# Fitting an antibody to a LytTR-type domain

A histidine sits beside a lysine in a loop of the target, an HTH LytTR-type domain-containing protein from Lactobacillales. Its ring can both pack and form hydrogen bonds, and both chains of the starting antibody Fv reach it. Every structure and outcome here comes from prediction, and no binding has been measured.

Target sequence: MNTYVTVQQENTQEHFQVSLHFSEDQLRLFRSRGFRRPTIQNLQLTEIKHLYINELMGSPIVSFFYRDRRYTFYQFGPAVIEYLKEHLVA

Starting design: VH: EVQLVQSGAEVKKPGESLKISCKGSGYTLRNISVGWVRQMPGKGLEWMGDILPYSGRTYYSEKFKVQVTISADKSISTAYLQWSSLKASDTAMYYCARTSEENLTSYSYWGQGTLVTVSS VL: DIVMTQTPLSLSVTPGQPASISCRSSQSLDSFVYPPFLHWYLQKPGQSPQLLIYELSNRFEGVPDRFSGSGSGTDFTLKISRVEAEDVGVYYCMQSTQLSETFGQGTKVEIK

In silico complex, binder last:
């Protein structure tokens, strides 16, 4: 499932598109860079802190800390936020 | 309903070790955090750190990360705060607090506090 | 660390009158997509803290509607529309927008 993500760390932030894939204990973020090798980040679901979910119209998002970074995911297509919620909320 | 029950008051001498406890519920839930907050006599609240009891992942305030150890045993629904060597300046009230499933960004439930007195 | 500064540090209020407590952060807590993770707690005399307002403006369950939170950027306010005797105690703001989480120094509210 594809979406847009913002990753913030203190005074820096990045914005990029990713493919999301859940396994039993991980969220994998695949970032394609055209003809470059894709980058893969593996987030352990059990280390997610300060999970925030807003499903209201206007700006549906999912946001959380993972270690020293805040990840924010946006509604890029239908059901992205619902998909994230289903797997992040046990 | 959620209740956090802390271990009883402690009177210790400098250099002694101590482990205080916070028994609660929801420690098997993946997203729940349990934090520790210090209140020195006549002073305000200070965040010490917290733990995700399900995974054991801890986060510490820079001020406290070398002074205390936070841990949890989810099988007995208990979180802990411990010192290897107490100082007189550790004299304070210590609260544990837990997030809720509806509010994972702040502490919805608080324990009754554990008074720790460290004096010679 | 984000420093949270409360004003006033002490407040005496006539029963039934409004009260307002300010909380200022050393850095903006703004985001375009999520609210400031700015919270308010009350510690009544001899008691543990209790949550009043979470995520800027949401009242916690059982909290009377005379309590409201607002603000943006670095400036936040807790308002009590009509102060009652049971509202006495020390009020703290707290931010969890960044790690470390930090409290304000507290505002003592008394009835005069």
């Amino acid at each position: 499932m594809n979406t847009y993500v913002t990753v913030q760390q203190e005074n820096t932030q990045e914005h990029f598109q990713v493919s999301l894939h859940f396994s039993e204990d991980q969220l994998r973020l695949f970032r394609s860079r055209g003809f470059r090798r894709p980058t893969i980040q593996n987030l352990q679901l059990t280390e997610i802190k300060h999970l925030y979910i807003n499903e209201l119209m206007g700006s549906p998002i999912v946001s959380f800390f993972y270690r020293d970074r805040r990840y924010t995911f946006y509604q890029f297509g239908p059901a992205v936020i619902e998909y994230l919620k289903e797997h992040l909320v046990a | 309903e959620v209740q956090l029950v802390q271990s009883g008051a402690e009177v210790k001498k400098p250099g002694e070790s101590l482990k205080i406890s916070c028994k609660g519920s929801g420690y098997t839930l993946r997203n729940i955090s349990v934090g520790w907050v210090r209140q020195m006599p006549g002073k305000g609240l200070e965040w010490m750190g917290d733990i995700l009891p399900y995974s054991g992942r801890t986060y510490y305030s820079e001020k406290f990360k070398v002074q205390v150890t936070i841990s949890a045993d989810k099988s007995i629904s208990t979180a802990y705060l411990q010192w290897s060597s107490l100082k007189a300046s550790d004299t304070a009230m210590y609260y544990c607090a837990r997030t809720s499933e509806e509010n994972l960004t702040s502490y919805s439930y608080w324990g009754q506090g554990t008074l720790v007195t460290v004096s010679s | 660390d984000i420093v949270m500064t409360q004003t006033p540090l002490s407040l005496s209020v006539t029963p039934g009158q409004p009260a307002s407590i300010s909380c200022r952060s050393s850095q903006s807590l703004d985001s375009f997509v999520y609210p400031p993770f700015l919270h308010w707690y009350l510690q009544k005399p001899g008691q543990s803290p209790q949550l009043l307002i979470y995520e800027l403006s949401n009242r916690f369950e059982g909290v009377p509607d005379r309590f409201s939170g607002s603000g943006s950027g670095t400036d936040f306010t807790l308002k009590i529309s009509r102060v009652e005797a049971e509202d006495v105690g020390v009020y703290y703001c707290m931010q969890s927008t960044q790690l470390s989480e930090t409290f304000g120094q507290g505002t003592k509210v008394e009835i005069k």

HC and LC mark the antibody's heavy and light chains, and numbering runs sequentially along each chain. At the start, HC CDR-H1 and CDR-H2 lie along target L45 to K49, CDR-H3 and CDR-L3 meet at target H50, and CDR-L1 covers the strands around target Y52. Each candidate is built from and compared with the working design, the best so far.

## HC R57K and LC L99I

With HC R57K and LC L99I, the candidate ranks about level with the start, and neither mutation is kept. The lysine still rests against target E47 but loses arginine's salt bridge. The isoleucine preserves packing with target F65 and adds a backbone hydrogen bond to target K49. Gain and loss may cancel.

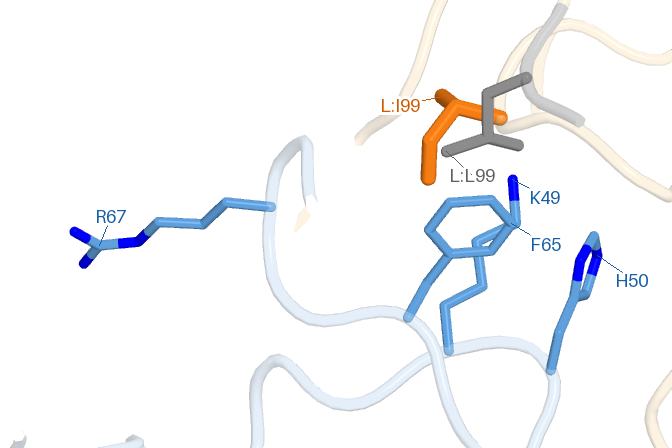
LC L99I near target K49, H50 and F65, with the old side chain gray, the new one orange and target residues blue. In every panel, a dashed line is a polar contact in that particular model; the text goes by what most predictions agree on, which may be fewer bonds.

## HC D50Q

HC D50Q ranks lower, so the aspartate stays. It forms a salt bridge with target K49, whereas the glutamine candidate has no reliably predicted pose. A neutral amide cannot balance the lysine's charge, which suggests that this pairing helps position the antibody.

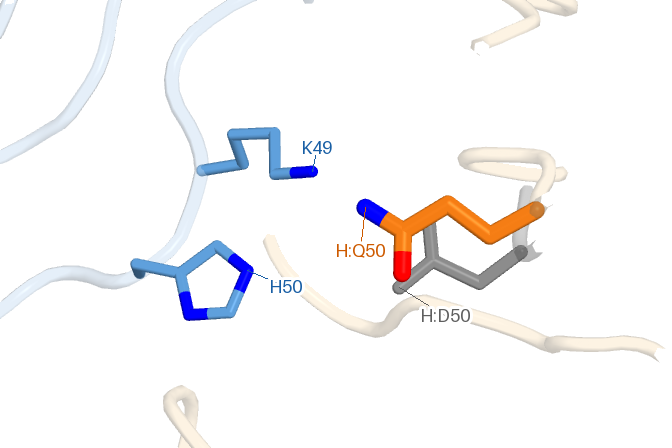
HC D50Q beside target K49 and H50.

## LC S31D and LC Y34L

Together, LC S31D and LC Y34L rank higher and give a new working design. The serine has no consistent target contact, while aspartate takes over the hydrogen bond to target Q8 from the departing tyrosine. Leucine retains packing against target Y52, I61 and R70 and also reaches S63. Splitting the polar and nonpolar jobs may suit this surface, though neither mutation can be credited alone.

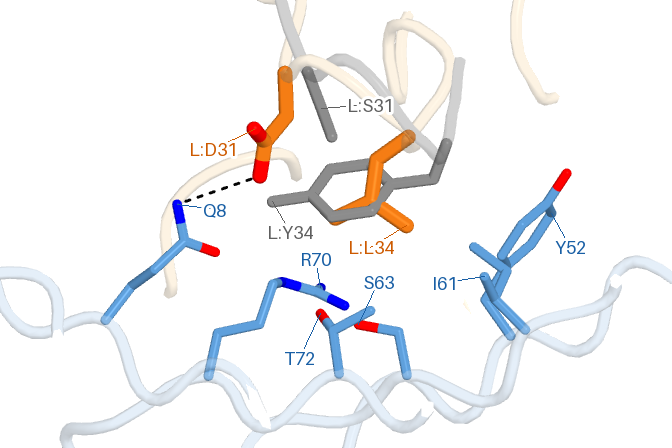
LC S31D and LC Y34L among target Q8, Y52, I61, S63 and R70.

## HC L104P

The HC L104P candidate ranks far lower and is discarded. Leucine lies against target L51, but with proline the antibody's placement becomes uncertain. Proline shortens the hydrophobic reach and restricts the backbone, and either effect could unsettle CDR-H3.

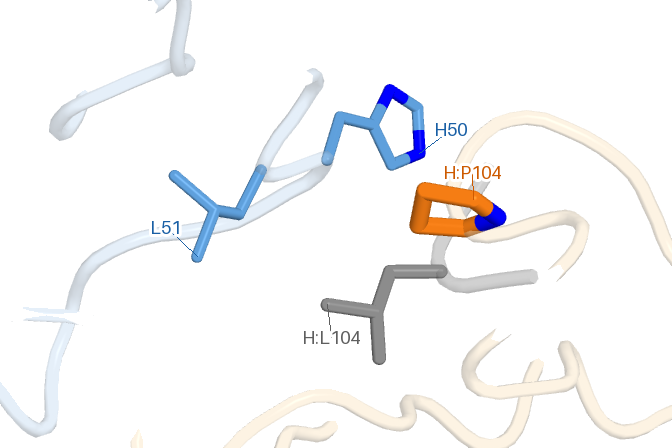
HC L104P next to target H50 and L51.

## LC S96T

LC S96T leaves the ranking essentially unchanged, and serine remains. Its backbone hydrogen bond to target H50 gives way to threonine packing on the same residue, while LC E101 regains a salt bridge to target K49 seen at the start. The extra methyl group seems tolerated without net benefit.

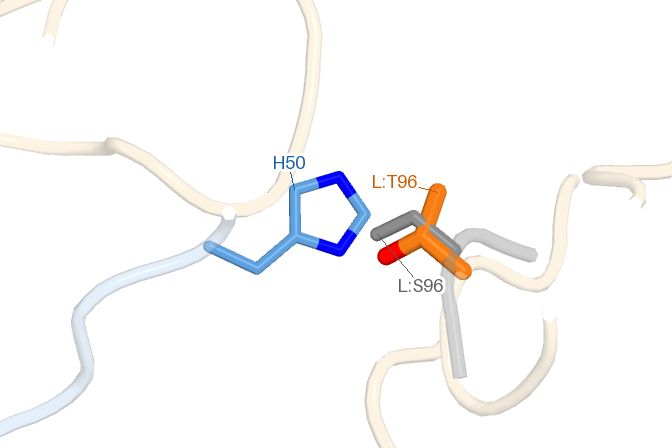
LC S96T beside target H50.

## HC T105A and LC E101D

Combining HC T105A with LC E101D ranks far lower, and both are dropped. In the working design, the threonine and glutamate both touch target H50, and the glutamate also hydrogen-bonds to it. The candidate yields no dependable pose. Shortening both side chains may leave the histidine poorly enclosed, but their effects cannot be separated.

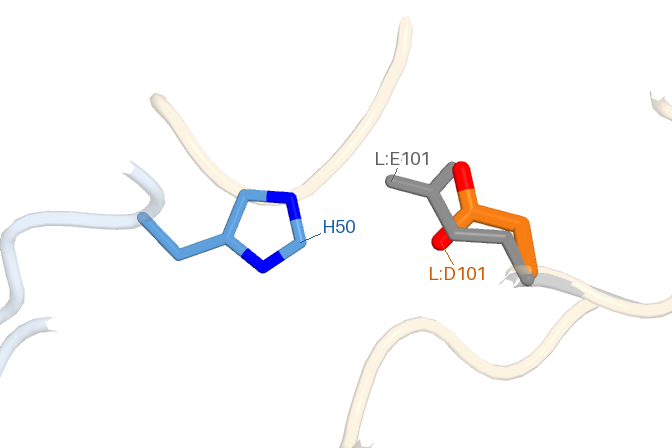
LC E101D, laid onto the working design's pose, beside target H50.

## LC E101Y

LC E101Y ranks higher and joins the working design. Tyrosine gives up glutamate's hydrogen bond to target H50 but continues to pack there. Its neighbours also engage the histidine more fully: HC T105 and LC S96 gain hydrogen bonds, and LC F37 gains packing. The broad aromatic ring plausibly settles H50 into a better position between the chains.

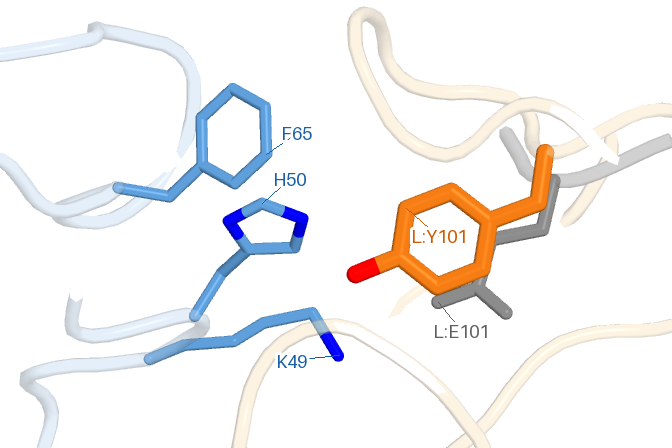
LC E101Y with target K49, H50 and F65.

## LC Y101R

At the same position, LC Y101R ranks far lower, so tyrosine stays. Arginine loses the packing on target H50 and brings a positive charge close to target K49, and HC T105 loses its backbone hydrogen bond to the histidine. Repulsion and poorer packing are likely causes, since both glutamate and tyrosine touch H50 without opposing the lysine's charge.

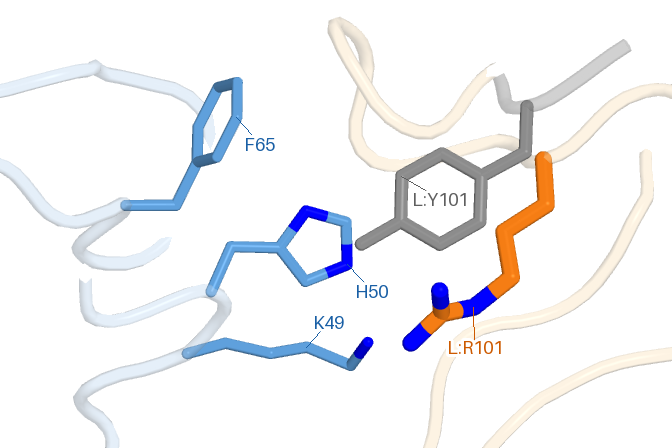
LC Y101R with target K49, H50 and F65.

## HC T105I and LC Y101E

A candidate carrying HC T105I and LC Y101E ranks far lower and is set aside. Isoleucine touches target H50 but lacks threonine's backbone hydrogen bond. Glutamate recovers its own hydrogen bond to H50, while LC F37 loses contact with it. Undoing the earlier tyrosine gain probably contributes to the drop, so isoleucine's share is unclear.

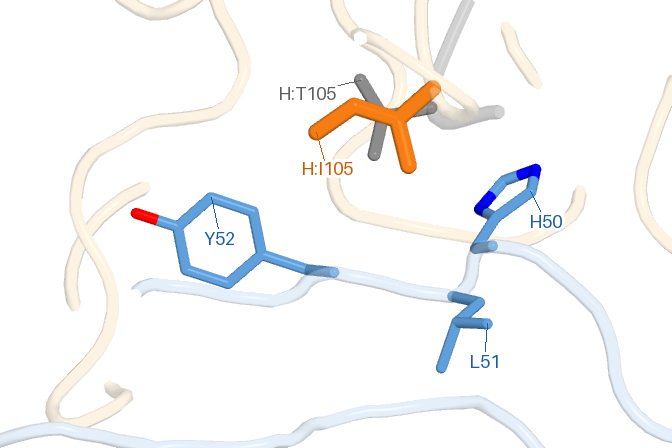
HC T105I near target H50, L51 and Y52.

## LC P35I and LC S96Y

LC P35I with LC S96Y ranks far lower, leaving the working design unchanged. The proline rests on target Y52 and the serine hydrogen-bonds to target H50, but their replacements cannot be placed with confidence. Losing proline may loosen CDR-L1, or tyrosine may crowd a spot that accepts the smaller serine and threonine.

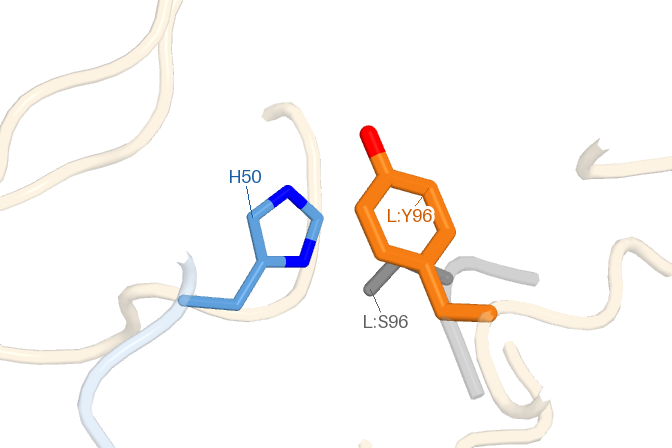
LC S96Y beside target H50.

## HC Y54N

With HC Y54N, the candidate ranks higher and becomes the working design. Asparagine packs against target T46 just as tyrosine does, and neighbouring HC S55 now touches target E47. A smaller polar residue may let CDR-H2 sit closer, although so modest a contact change does not fully explain the gain.

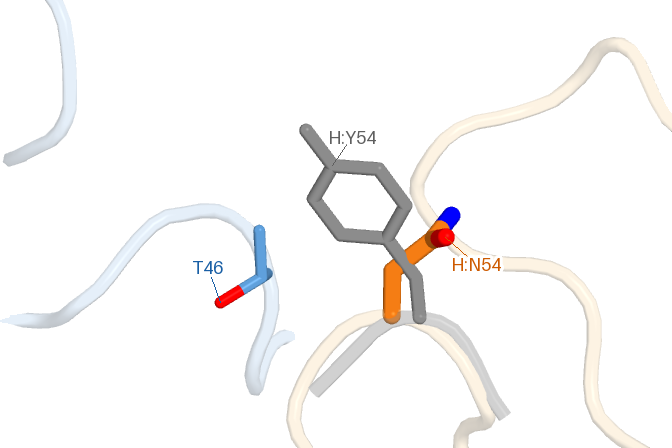
HC Y54N beside target T46.

## HC R30Y

HC R30Y ranks far lower and is not retained. Both residues lie against target L45 and T46, but only arginine hydrogen-bonds to the backbone of target H87 and L88. Next door, HC N31 trades its contacts with target L45 and I48 for a bond to the L88 backbone. Arginine's flexible reach and hydrogen-bond donors appear well matched to carbonyls at this helix end.

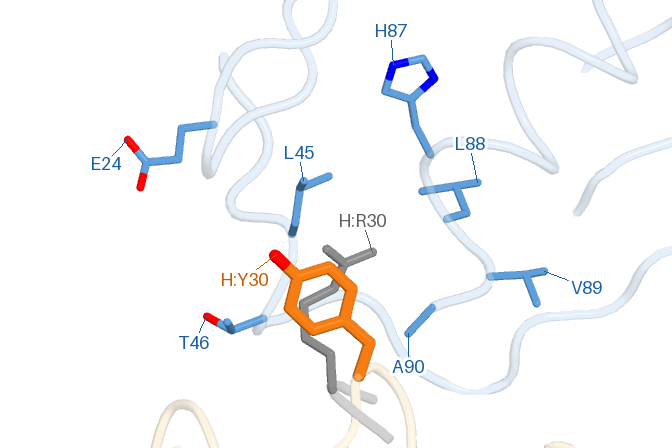
HC R30Y among target L45, T46, H87 and L88.

## HC N31W

Introducing HC N31W gives a candidate that ranks far lower, so asparagine stays. Its hydrogen bonds to the backbone of target L45 and I48 disappear. Tryptophan instead packs on target L45, I48 and L88 and bonds to the L88 backbone, while HC R30 loses much of its own contact. The added bulk seems to displace a precise polar arrangement.

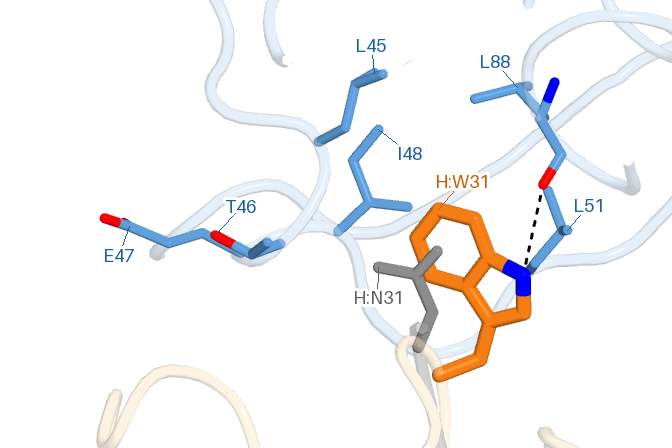
HC N31W among target L45, I48 and L88.

## HC R57K and LC V33I

Paired with LC V33I, HC R57K ranks lower, and neither is adopted. Lysine loses arginine's packing and salt bridge with target E47 yet remains near the positive target R67. Isoleucine touches target I61 and Y74, as valine does. Losing E47 is a plausible cause, but HC R57K also appears in an earlier candidate that ranks level, so the partner mutation or the changed background may matter.

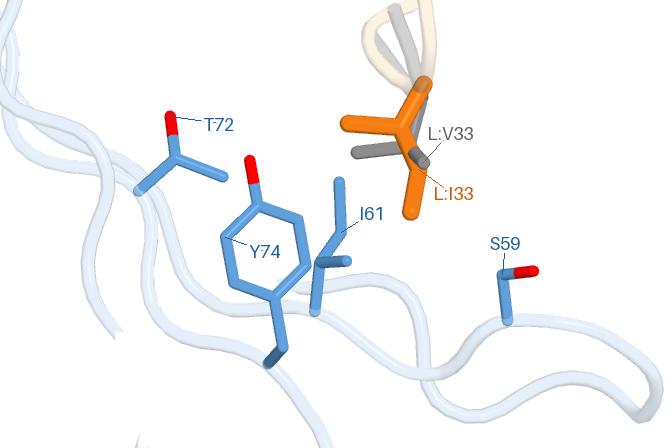
LC V33I near target I61 and Y74.

## HC S55T and LC F32L

HC S55T and LC F32L together rank lower and are left out. Threonine still touches target T46, but serine's hydrogen bond to that backbone and its packing on target E47 are gone. HC N54 also loses contact with T46. LC position 32 makes no lasting target contact with either residue, which points toward the heavy-chain mutation without excluding an indirect light-chain effect.

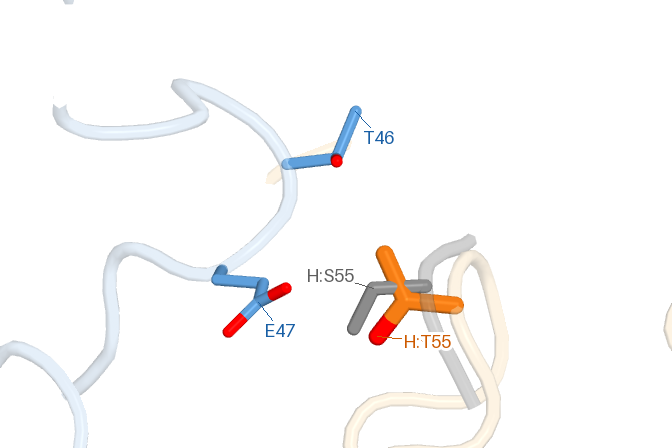
HC S55T beside target T46 and E47.

## The resulting design

The best design carries HC Y54N with LC S31D, Y34L and E101Y. It ranks far higher than the start, and its interface is confidently predicted.

Final sequence: VH: EVQLVQSGAEVKKPGESLKISCKGSGYTLRNISVGWVRQMPGKGLEWMGDILPNSGRTYYSEKFKVQVTISADKSISTAYLQWSSLKASDTAMYYCARTSEENLTSYSYWGQGTLVTVSS VL: DIVMTQTPLSLSVTPGQPASISCRSSQSLDDFVLPPFLHWYLQKPGQSPQLLIYELSNRFEGVPDRFSGSGSGTDFTLKISRVEAEDVGVYYCMQSTQLSYTFGQGTKVEIK

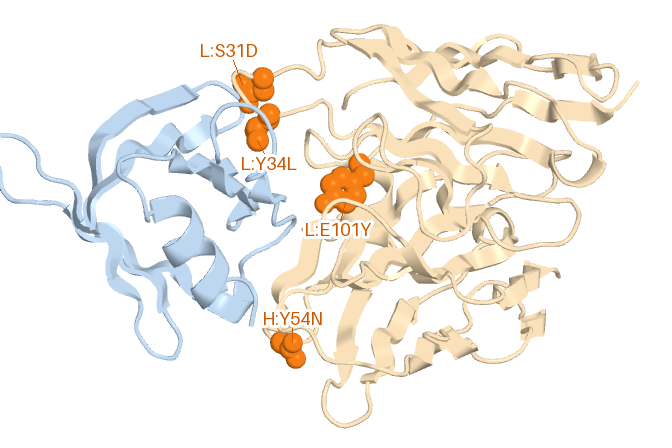
The whole final complex, with the target pale blue, the binder pale orange and side chains that differ from the start as orange spheres.

## What this target wants

The predictions favor enclosing target H50 with an aromatic ring at LC 101, a small hydroxyl-bearing residue at LC 96 and threonine at HC 105. Alongside it, they favor a negative charge at HC 50 for target K49 and leucine at HC 104 for target L51.

On one flank, the preferred design hydrogen-bonds to the target backbone through HC R30, N31 and S55, keeps a compact asparagine at HC 54, and pairs HC R57 with target E47. On the other, it combines LC D31, facing target Q8, with hydrophobic LC L34 against target Y52 and I61.

The predictions disfavor positive charge at LC 101, proline at HC 104 and aromatic replacements at HC 30 or 31. Less certainly, because the evidence comes from paired mutations, they also argue against shortening the residues around target H50 or crowding LC 96.